The target, a BetI-type transcriptional repressor C-terminal domain-containing protein from Mycobacteroides chelonae (possibly a single domain of it): MNGNYWVSLVDQDRDSVLLFFEFCLNAARGTIARTEVAQELDMTRKSIATLLLRAGARLNQPLHAPPDELASVILALCSGYDLQQLVEPQSISPDVFISTLARFVERI

The starting binder, a 116-residue nanobody: QVQLVESGGGLVQPRGSLRLSCAASGFTLDYSRNSWYRQAPGKEREMVSTISPRDGSTNYSDSVKGRFTISRDNAKNTVYLHMNSLKPEDTAVYYCNAKFYRVYPWGQGTQVTVSS

Structure prediction before any mutation:
């Protein structure tokens, strides 16, 4: 258990992904404050960073870059995958995405 | 920092009432799905109630329909579970969680005990 957080690397339901992108777009358009989005993105990045730190400790290997920066890259990959799945469901196998992401995390 | 803190649990007599609170800090509950779960000794954790992001649509397990009400106060960034007509079978640790995108924080739980 990662403190008081859980991060899901498995498939996300469509409504959760749509809400996330609507939230980000509304902040970009100025219909909600950008600081609200920043808080939610920070929560997500910190949760991923915690997973990366635990993985590095388990392998007795320090991360090669600051955990928050690596977490931002992981979030970008997940968000890009989610966007493609919204438009073209089943265009990328979830198993391929998860295994590729796992190998990327292991080399960090 | 992101936290969910439950409060309001305690010892109550049958047919009594309690209100549980789940206060969030570090994120906005309005953009998340908020749920209450409970776990009785020797049983698996089960969903009790959920409130949908934005429109506030609610859902309840059959065992609590008509007795429990979930609500959200966006100004206080807090989710409530109003429990009425309590039964000994409602005795459990009650957990709050929120799901936002790929992350879902959990609270530490609050004990509700309904005496017989």
């Amino acid at each position: 258990m990662n403190g008081n957080y859980w991060v899901s690397l498995v498939d996300q339901d469509r409504d959760s992904v749509l809400l996330f992108f609507e939230f980000c777009l509304n902040a970009a358009r100025g219909t909600i404050a950008r600081t609200e989005v920043a808080q939610e993105l920070d929560m997500t990045r910190k949760s991923i960073a915690t997973l990366l730190l635990r993985a590095g400790a388990r392998l007795n290997q320090p991360l090669h870059a600051p955990p928050d920066e690596l977490a931002s890259v992981i979030l970008a990959l997940c968000s890009g995958y989610d966007l493609q799945q919204l438009v073209e469901p089943q265009s990328i196998s979830p198993d391929v995405f998860i295994s590729t992401l796992a190998r990327f995390v292991e080399r960090i | 920092q992101v936290q969910l803190v439950e409060s309001g649990g305690g010892l109550v007599q049958p047919r009594g009432s309690l209100r549980l609170s789940c206060a969030a800090s570090g994120f906005t509950l309005d953009y998340s799905r908020n749920s209450w779960y409970r776990q009785a000794p020797g049983k698996e954790r089960e969903m009790v109630s959920t409130i949908s992001p934005r429109d506030g649509s609610t859902n309840y397990s059959d065992s609590v329909k008509g007795r429990f009400t979930i609500s959200r106060d966006n100004a206080k960034n807090t989710v409530y579970l109003h429990m009425n007509s309590l039964k000994p079978e409602d005795t459990a640790v009650y957990y709050c969680n929120a799901k936002f995108y790929r992350v879902y924080p959990w609270g530490q739980g609050t004990q509700v005990t309904v005496s017989s």

The site combines the target's N-terminal loop with helices bearing nonpolar residues, such as Phe20, Phe23 and Leu75, and acidic ones, such as Asp15, Glu40 and Asp82. All structures and outcomes here are computed, so they are plausible predictions that no measurement has confirmed. Numbering is sequential along each chain, with no antibody scheme. Each mutant is made from, and compared with, the best design so far, called the template.

## Mutant 1

What happens when the binder takes Ser32 to Arg, Arg54 to Leu and Arg102 to Met together?

Prediction: The modelled interaction gets stronger, and this mutant becomes the template. In CDR3, Met102 gives up arginine's salt bridge to target Asp82 but nestles among target Val7, Thr44, Ile48, Leu75 and Cys78. Arg32 pairs with target Glu40, where serine had no lasting partner, and Leu54 rests against target Asp15 and Leu19. The binder's unchanged Arg33 gains salt bridges to target Asp13 and Asp15. This mutant alone cannot apportion the credit.

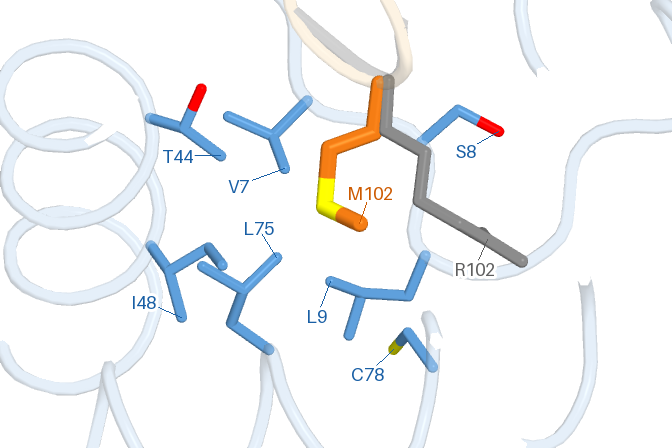
Arg102 to Met near target Val7, Ile48, Leu75 and Cys78, with the old side chain gray, the new one orange and target residues blue. Throughout, dashed lines are the polar contacts of just the one model drawn; a bond that most other predictions lack is treated as absent in the text.

## Mutant 2

How does Leu54 to Lys, in CDR2, fare?

Prediction: Predicted affinity holds about steady, and the template stays. Leucine's packing against target Asp15 and Leu19 gives way to a glancing contact with target Glu22. Binder Arg33 loses its salt bridge to target Asp15, while binder Phe100 and Pro105 gain packing, so the changes may cancel.

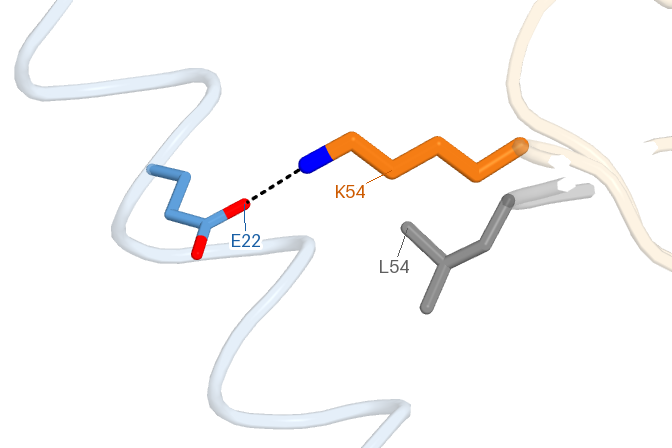
Leu54 to Lys beside target Glu22, with the old binder laid onto the new pose.

## Mutant 3

What follows from Tyr101 to Asn, in CDR3?

Prediction: Predicted affinity falls sharply. The tyrosine lies against target Val17, Phe20 and Leu75 and hydrogen bonds to target Ser79 and Asp82. With asparagine, the binder cannot be placed reliably. This side chain is probably too small to fill the nonpolar space and reach the polar partners.

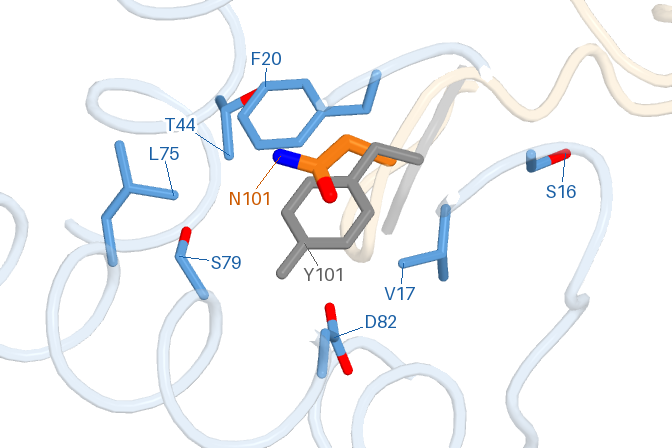
Tyr101 to Asn among target Val17, Phe20, Leu75, Ser79 and Asp82.

## Mutant 4

What comes of combining Leu54 to Tyr, Tyr101 to Asn and Pro105 to Leu?

Prediction: The mutant comes out far behind in the prediction. No dependable binding arrangement emerges, so its contacts are unknown. In the template, Leu54 meets target Asp15 and Leu19, and Pro105 meets target Tyr5. Asn101 alone could account for the loss, and the other substitutions do not rescue it.

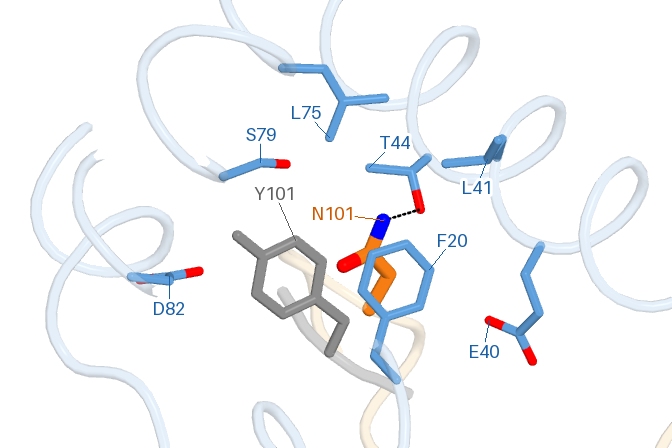
Tyr101 to Asn, shown with target Phe20, Leu75, Ser79 and Asp82.

## Mutant 5

What does the reversal Met102 to Arg do?

Prediction: It is expected to reduce affinity, so methionine stays. Both residues make a backbone hydrogen bond with target Ser8. Arginine restores the salt bridge to target Asp82 but surrenders packing against target Val7, Thr44, Ile48 and Leu75. Filling this largely nonpolar pocket appears to be worth more than the charge pair.

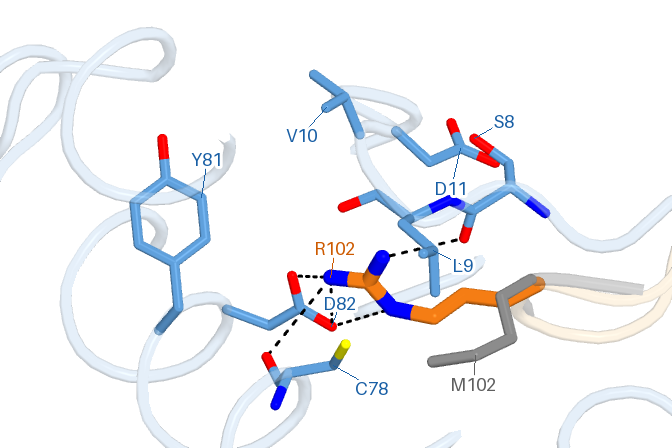
Met102 to Arg near target Ser8, Leu9, Cys78 and Asp82.

## Mutant 6

How does the binder respond to Tyr31 to Thr, in CDR1?

Prediction: The modelled interaction is about as strong as before, and the template is unchanged. Tyrosine only grazes target Leu19, whereas threonine contacts target Phe23 and hydrogen bonds to target Glu40. Shifts elsewhere may offset this: binder Ser52 loses its hydrogen bond to target Asp15, and binder Asp30 approaches the like-charged target Glu36.

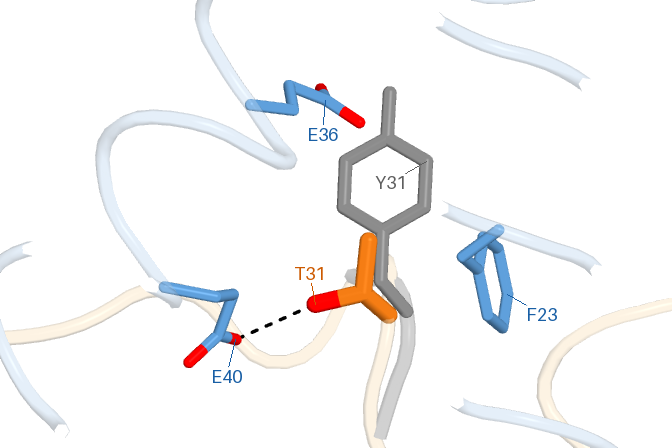
Tyr31 to Thr near target Phe23, Glu36 and Glu40, with the old binder superimposed on the new pose.

## Mutant 7

What is the joint effect of Tyr101 to Ile, Met102 to Asn and Pro105 to Ser?

Prediction: A large predicted loss results, with no trustworthy placement of the binder. Isoleucine lacks the hydroxyl that tyrosine offers target Ser79 and Asp82, asparagine is polar where methionine fills a greasy pocket, and serine removes the proline ring that meets target Tyr5. Any of these could contribute.

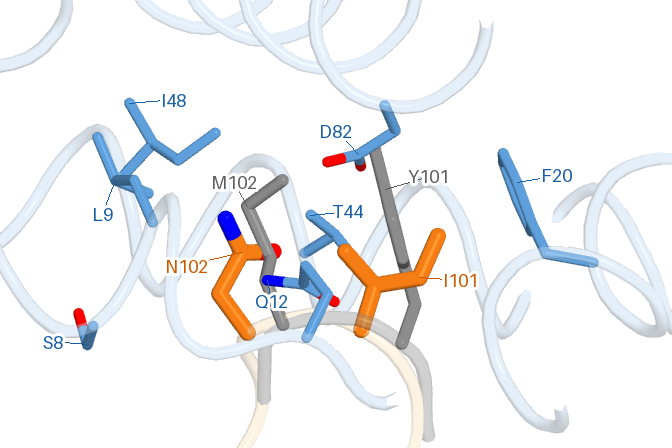
Tyr101 to Ile and Met102 to Asn near target Ser8, Phe20, Ile48 and Asp82.

## Mutant 8

Where does Ser52 to Arg, in CDR2, leave the design?

Prediction: Predicted affinity rises sharply, and Arg52 joins the template. Serine's hydrogen bond to target Asp15 becomes a salt bridge, and the longer side chain also lies along target Leu19. Arginine probably suits this spot by serving both an acidic and a nonpolar neighbour. Binder Tyr31 also gains contacts with target Ile32 and Glu36.

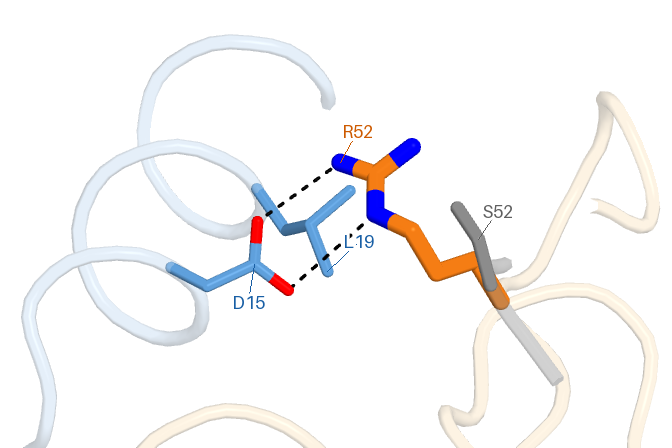
Ser52 to Arg beside target Asp15 and Leu19, with the old binder overlaid on the new pose.

## Mutant 9

What happens with Arg52 to Pro?

Prediction: The modelled interaction gets much weaker. Proline keeps neither the salt bridge to target Asp15 nor the packing against target Leu19, and binder Arg33 loses its links to target Asp15 and Ser16. The loss of charge and reach apparently loosens this whole patch.

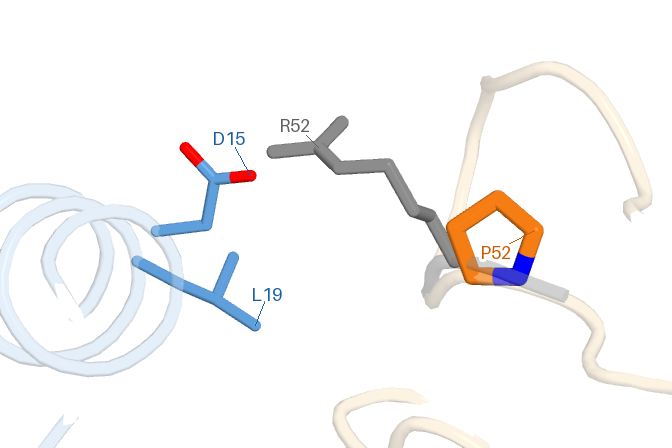
Arg52 to Pro beside target Asp15 and Leu19.

## Mutant 10

How does Phe27 to Tyr, in CDR1, compare with the template?

Prediction: It comes out behind in the prediction. Either ring rests on target Met43, and the added hydroxyl finds no hydrogen bond partner. Elsewhere, target Ser16 trades a hydrogen bond with binder Arg33 for one with the backbone of binder Tyr101. The contacts do not clearly explain the loss.

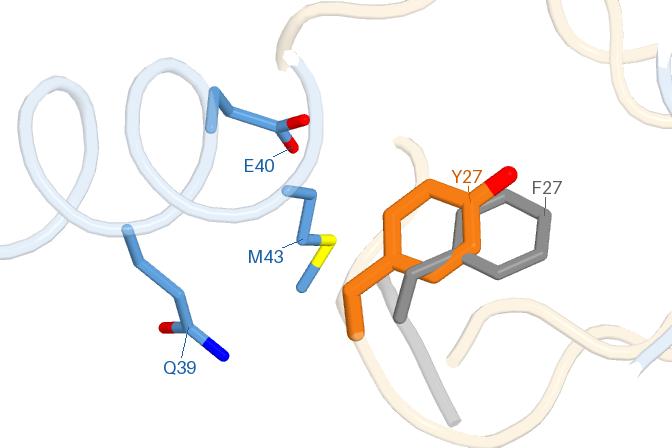
Phe27 to Tyr near target Gln39, Glu40 and Met43.

## Mutant 11

What is the effect of Tyr31 to Lys?

Prediction: Predicted affinity falls. In the current template, tyrosine touches target Phe23, Ile32, Glu36 and Glu40 and hydrogen bonds to Glu36. Lysine forms a salt bridge with target Glu36 but lets go of Ile32 and Glu40. The charge pair may not repay the lost packing and the cost of drawing lysine out of water.

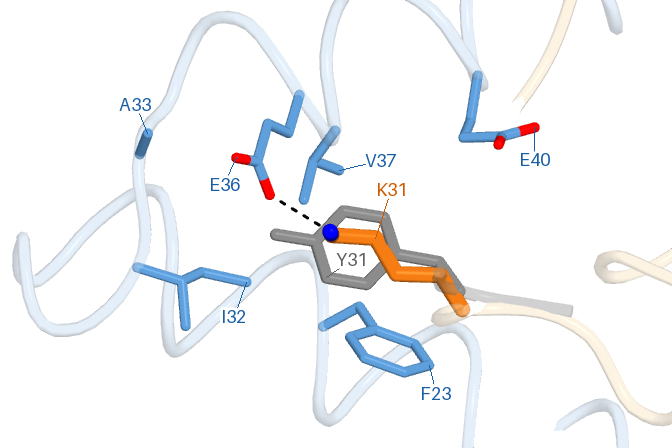
Tyr31 to Lys among target Phe23, Ile32, Glu36 and Glu40.

## Mutant 12

What is the effect of Tyr31 to Leu?

Prediction: This substitution is expected to enhance affinity, and the template takes Leu31. Leucine gives up target Ile32 and the hydrogen bond to target Glu36, but still sits against Phe23, Glu36 and Glu40 and adds Val37. Binder Lys99 also gains a hydrogen bond to target Gln12. Since neither threonine nor lysine helps here, a compact nonpolar fit seems to matter more than polar bonds.

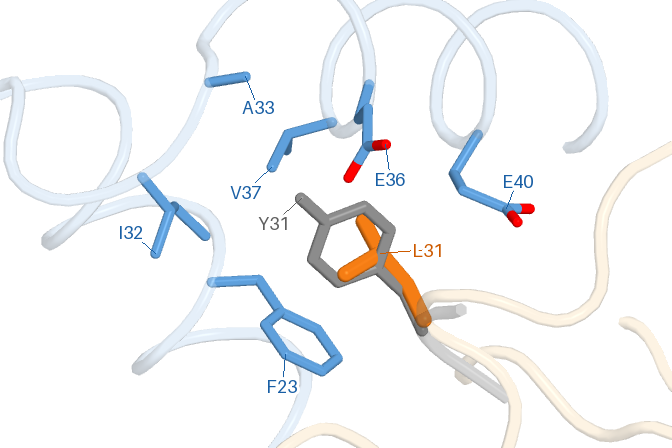
Tyr31 to Leu among target Phe23, Glu36, Val37 and Glu40.

## Mutant 13

How does Tyr101 to Arg fare?

Prediction: The predicted loss is large. Arginine forms a salt bridge with target Asp82, hydrogen bonds to target Ser79 and still touches target Phe20, but the ring's wider packing, including against target Leu75, disappears. Taken with the asparagine result, this suggests that polar bonds cannot replace the aromatic ring.

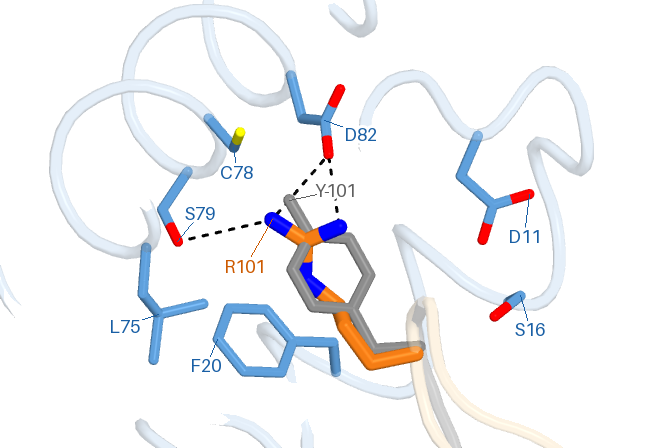
Tyr101 to Arg near target Phe20, Leu75, Ser79 and Asp82.

## Mutant 14

What do Arg33 to Leu, Phe100 to Ala and Pro105 to Lys do together?

Prediction: They make the modelled interaction far weaker. Leu33 cannot keep arginine's salt bridges to target Asp13 and Asp15. Ala100 loses the ring's contact with target Phe20 and Phe23 and only brushes Glu40. Lys105 merely skims target Asn4 and Tyr5, where proline sat against Tyr5. All three shed contacts, so their shares cannot be separated.

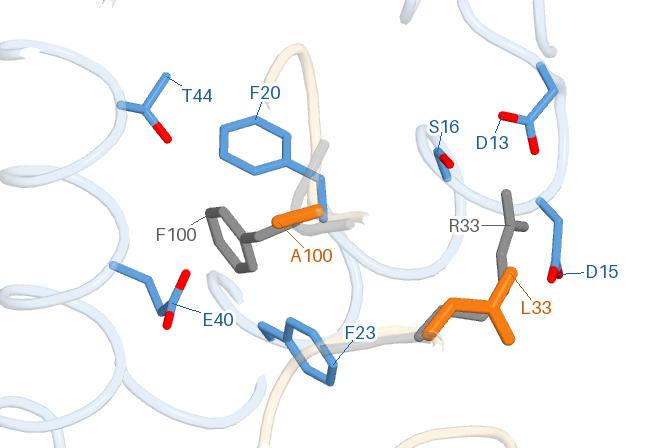
Phe100 to Ala and Arg33 to Leu near target Asp13, Asp15, Phe20 and Phe23.

## Mutant 15

What follows from Phe100 to Arg, in CDR3?

Prediction: Predicted affinity falls steeply, and the binder's position becomes uncertain. Phenylalanine clusters with the rings of target Phe20 and Phe23 and also touches target Glu40. A charged, flexible side chain probably fits that aromatic patch poorly, even with an acid nearby.

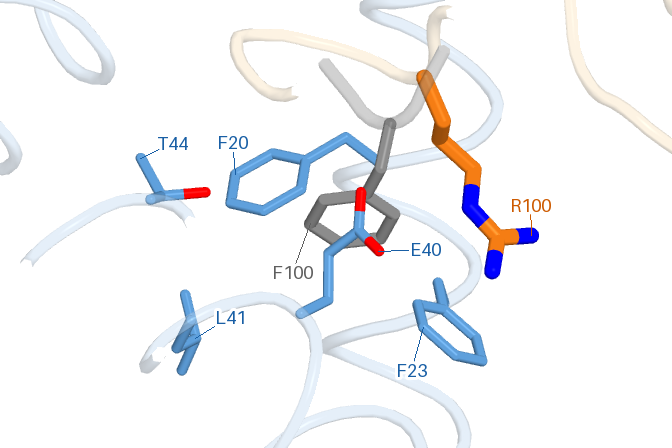
Phe100 to Arg near target Phe20, Phe23 and Glu40.

## Mutant 16

How does the binder respond to Tyr104 to Phe, in CDR3?

Prediction: The two come out about level in the prediction, and the template keeps tyrosine. Both lie along target Trp6, Val7 and Ser8 and make the same backbone hydrogen bond with Trp6, so the hydroxyl appears dispensable.

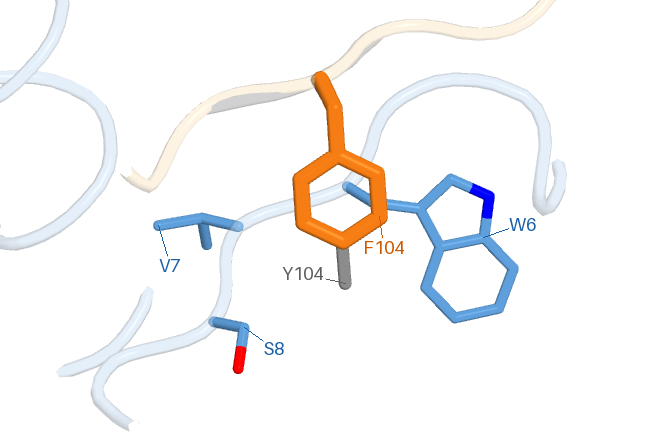
Tyr104 to Phe alongside target Trp6, Val7 and Ser8.

## The resulting design

The best design overall is mutant 12: QVQLVESGGGLVQPRGSLRLSCAASGFTLDLRRNSWYRQAPGKEREMVSTIRPLDGSTNYSDSVKGRFTISRDNAKNTVYLHMNSLKPEDTAVYYCNAKFYMVYPWGQGTQVTVSS

It carries Tyr31 to Leu, Ser32 to Arg, Ser52 to Arg, Arg54 to Leu and Arg102 to Met, and comes out far ahead of the starting nanobody in the prediction.

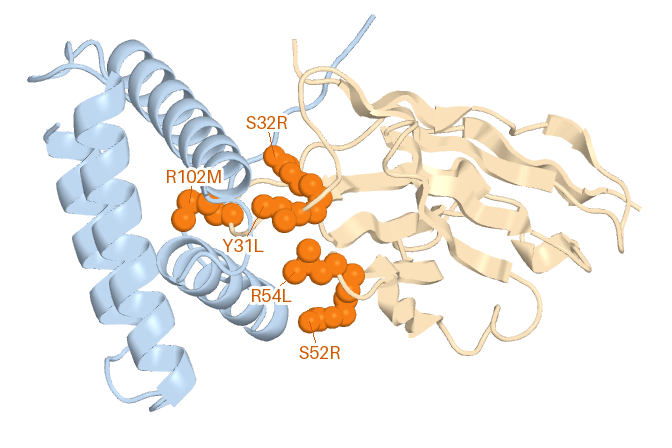
The final complex, with the target pale blue, the binder pale orange and side chains that differ from the start as orange spheres.

## What this target wants from a binder

The predictions favor an aromatic and nonpolar core in CDR3: Phe100 against target Phe20 and Phe23, Tyr101 reaching from target Phe20 and Leu75 to Ser79 and Asp82, and Met102 in the pocket around target Ile48. Backbone hydrogen bonds from binder positions 102, 104 and 106 hold the target's N-terminal loop.

Beside this core, they favor arginine facing the target's acids, most clearly Arg52 at target Asp15. Binder Arg32 pairs with target Glu40, and Arg33 with target Asp13 and Asp15, though neither is tested alone. Leucine does best of the residues tried at binder position 31, while position 54 accepts leucine or lysine and position 104 tyrosine or phenylalanine.

The predictions argue against arginine at binder positions 100 to 102, lysine at 31, asparagine at 101, proline at 52 and tyrosine at 27. On this target, a new salt bridge is favored where it comes with added packing, and disfavored where it displaces packing.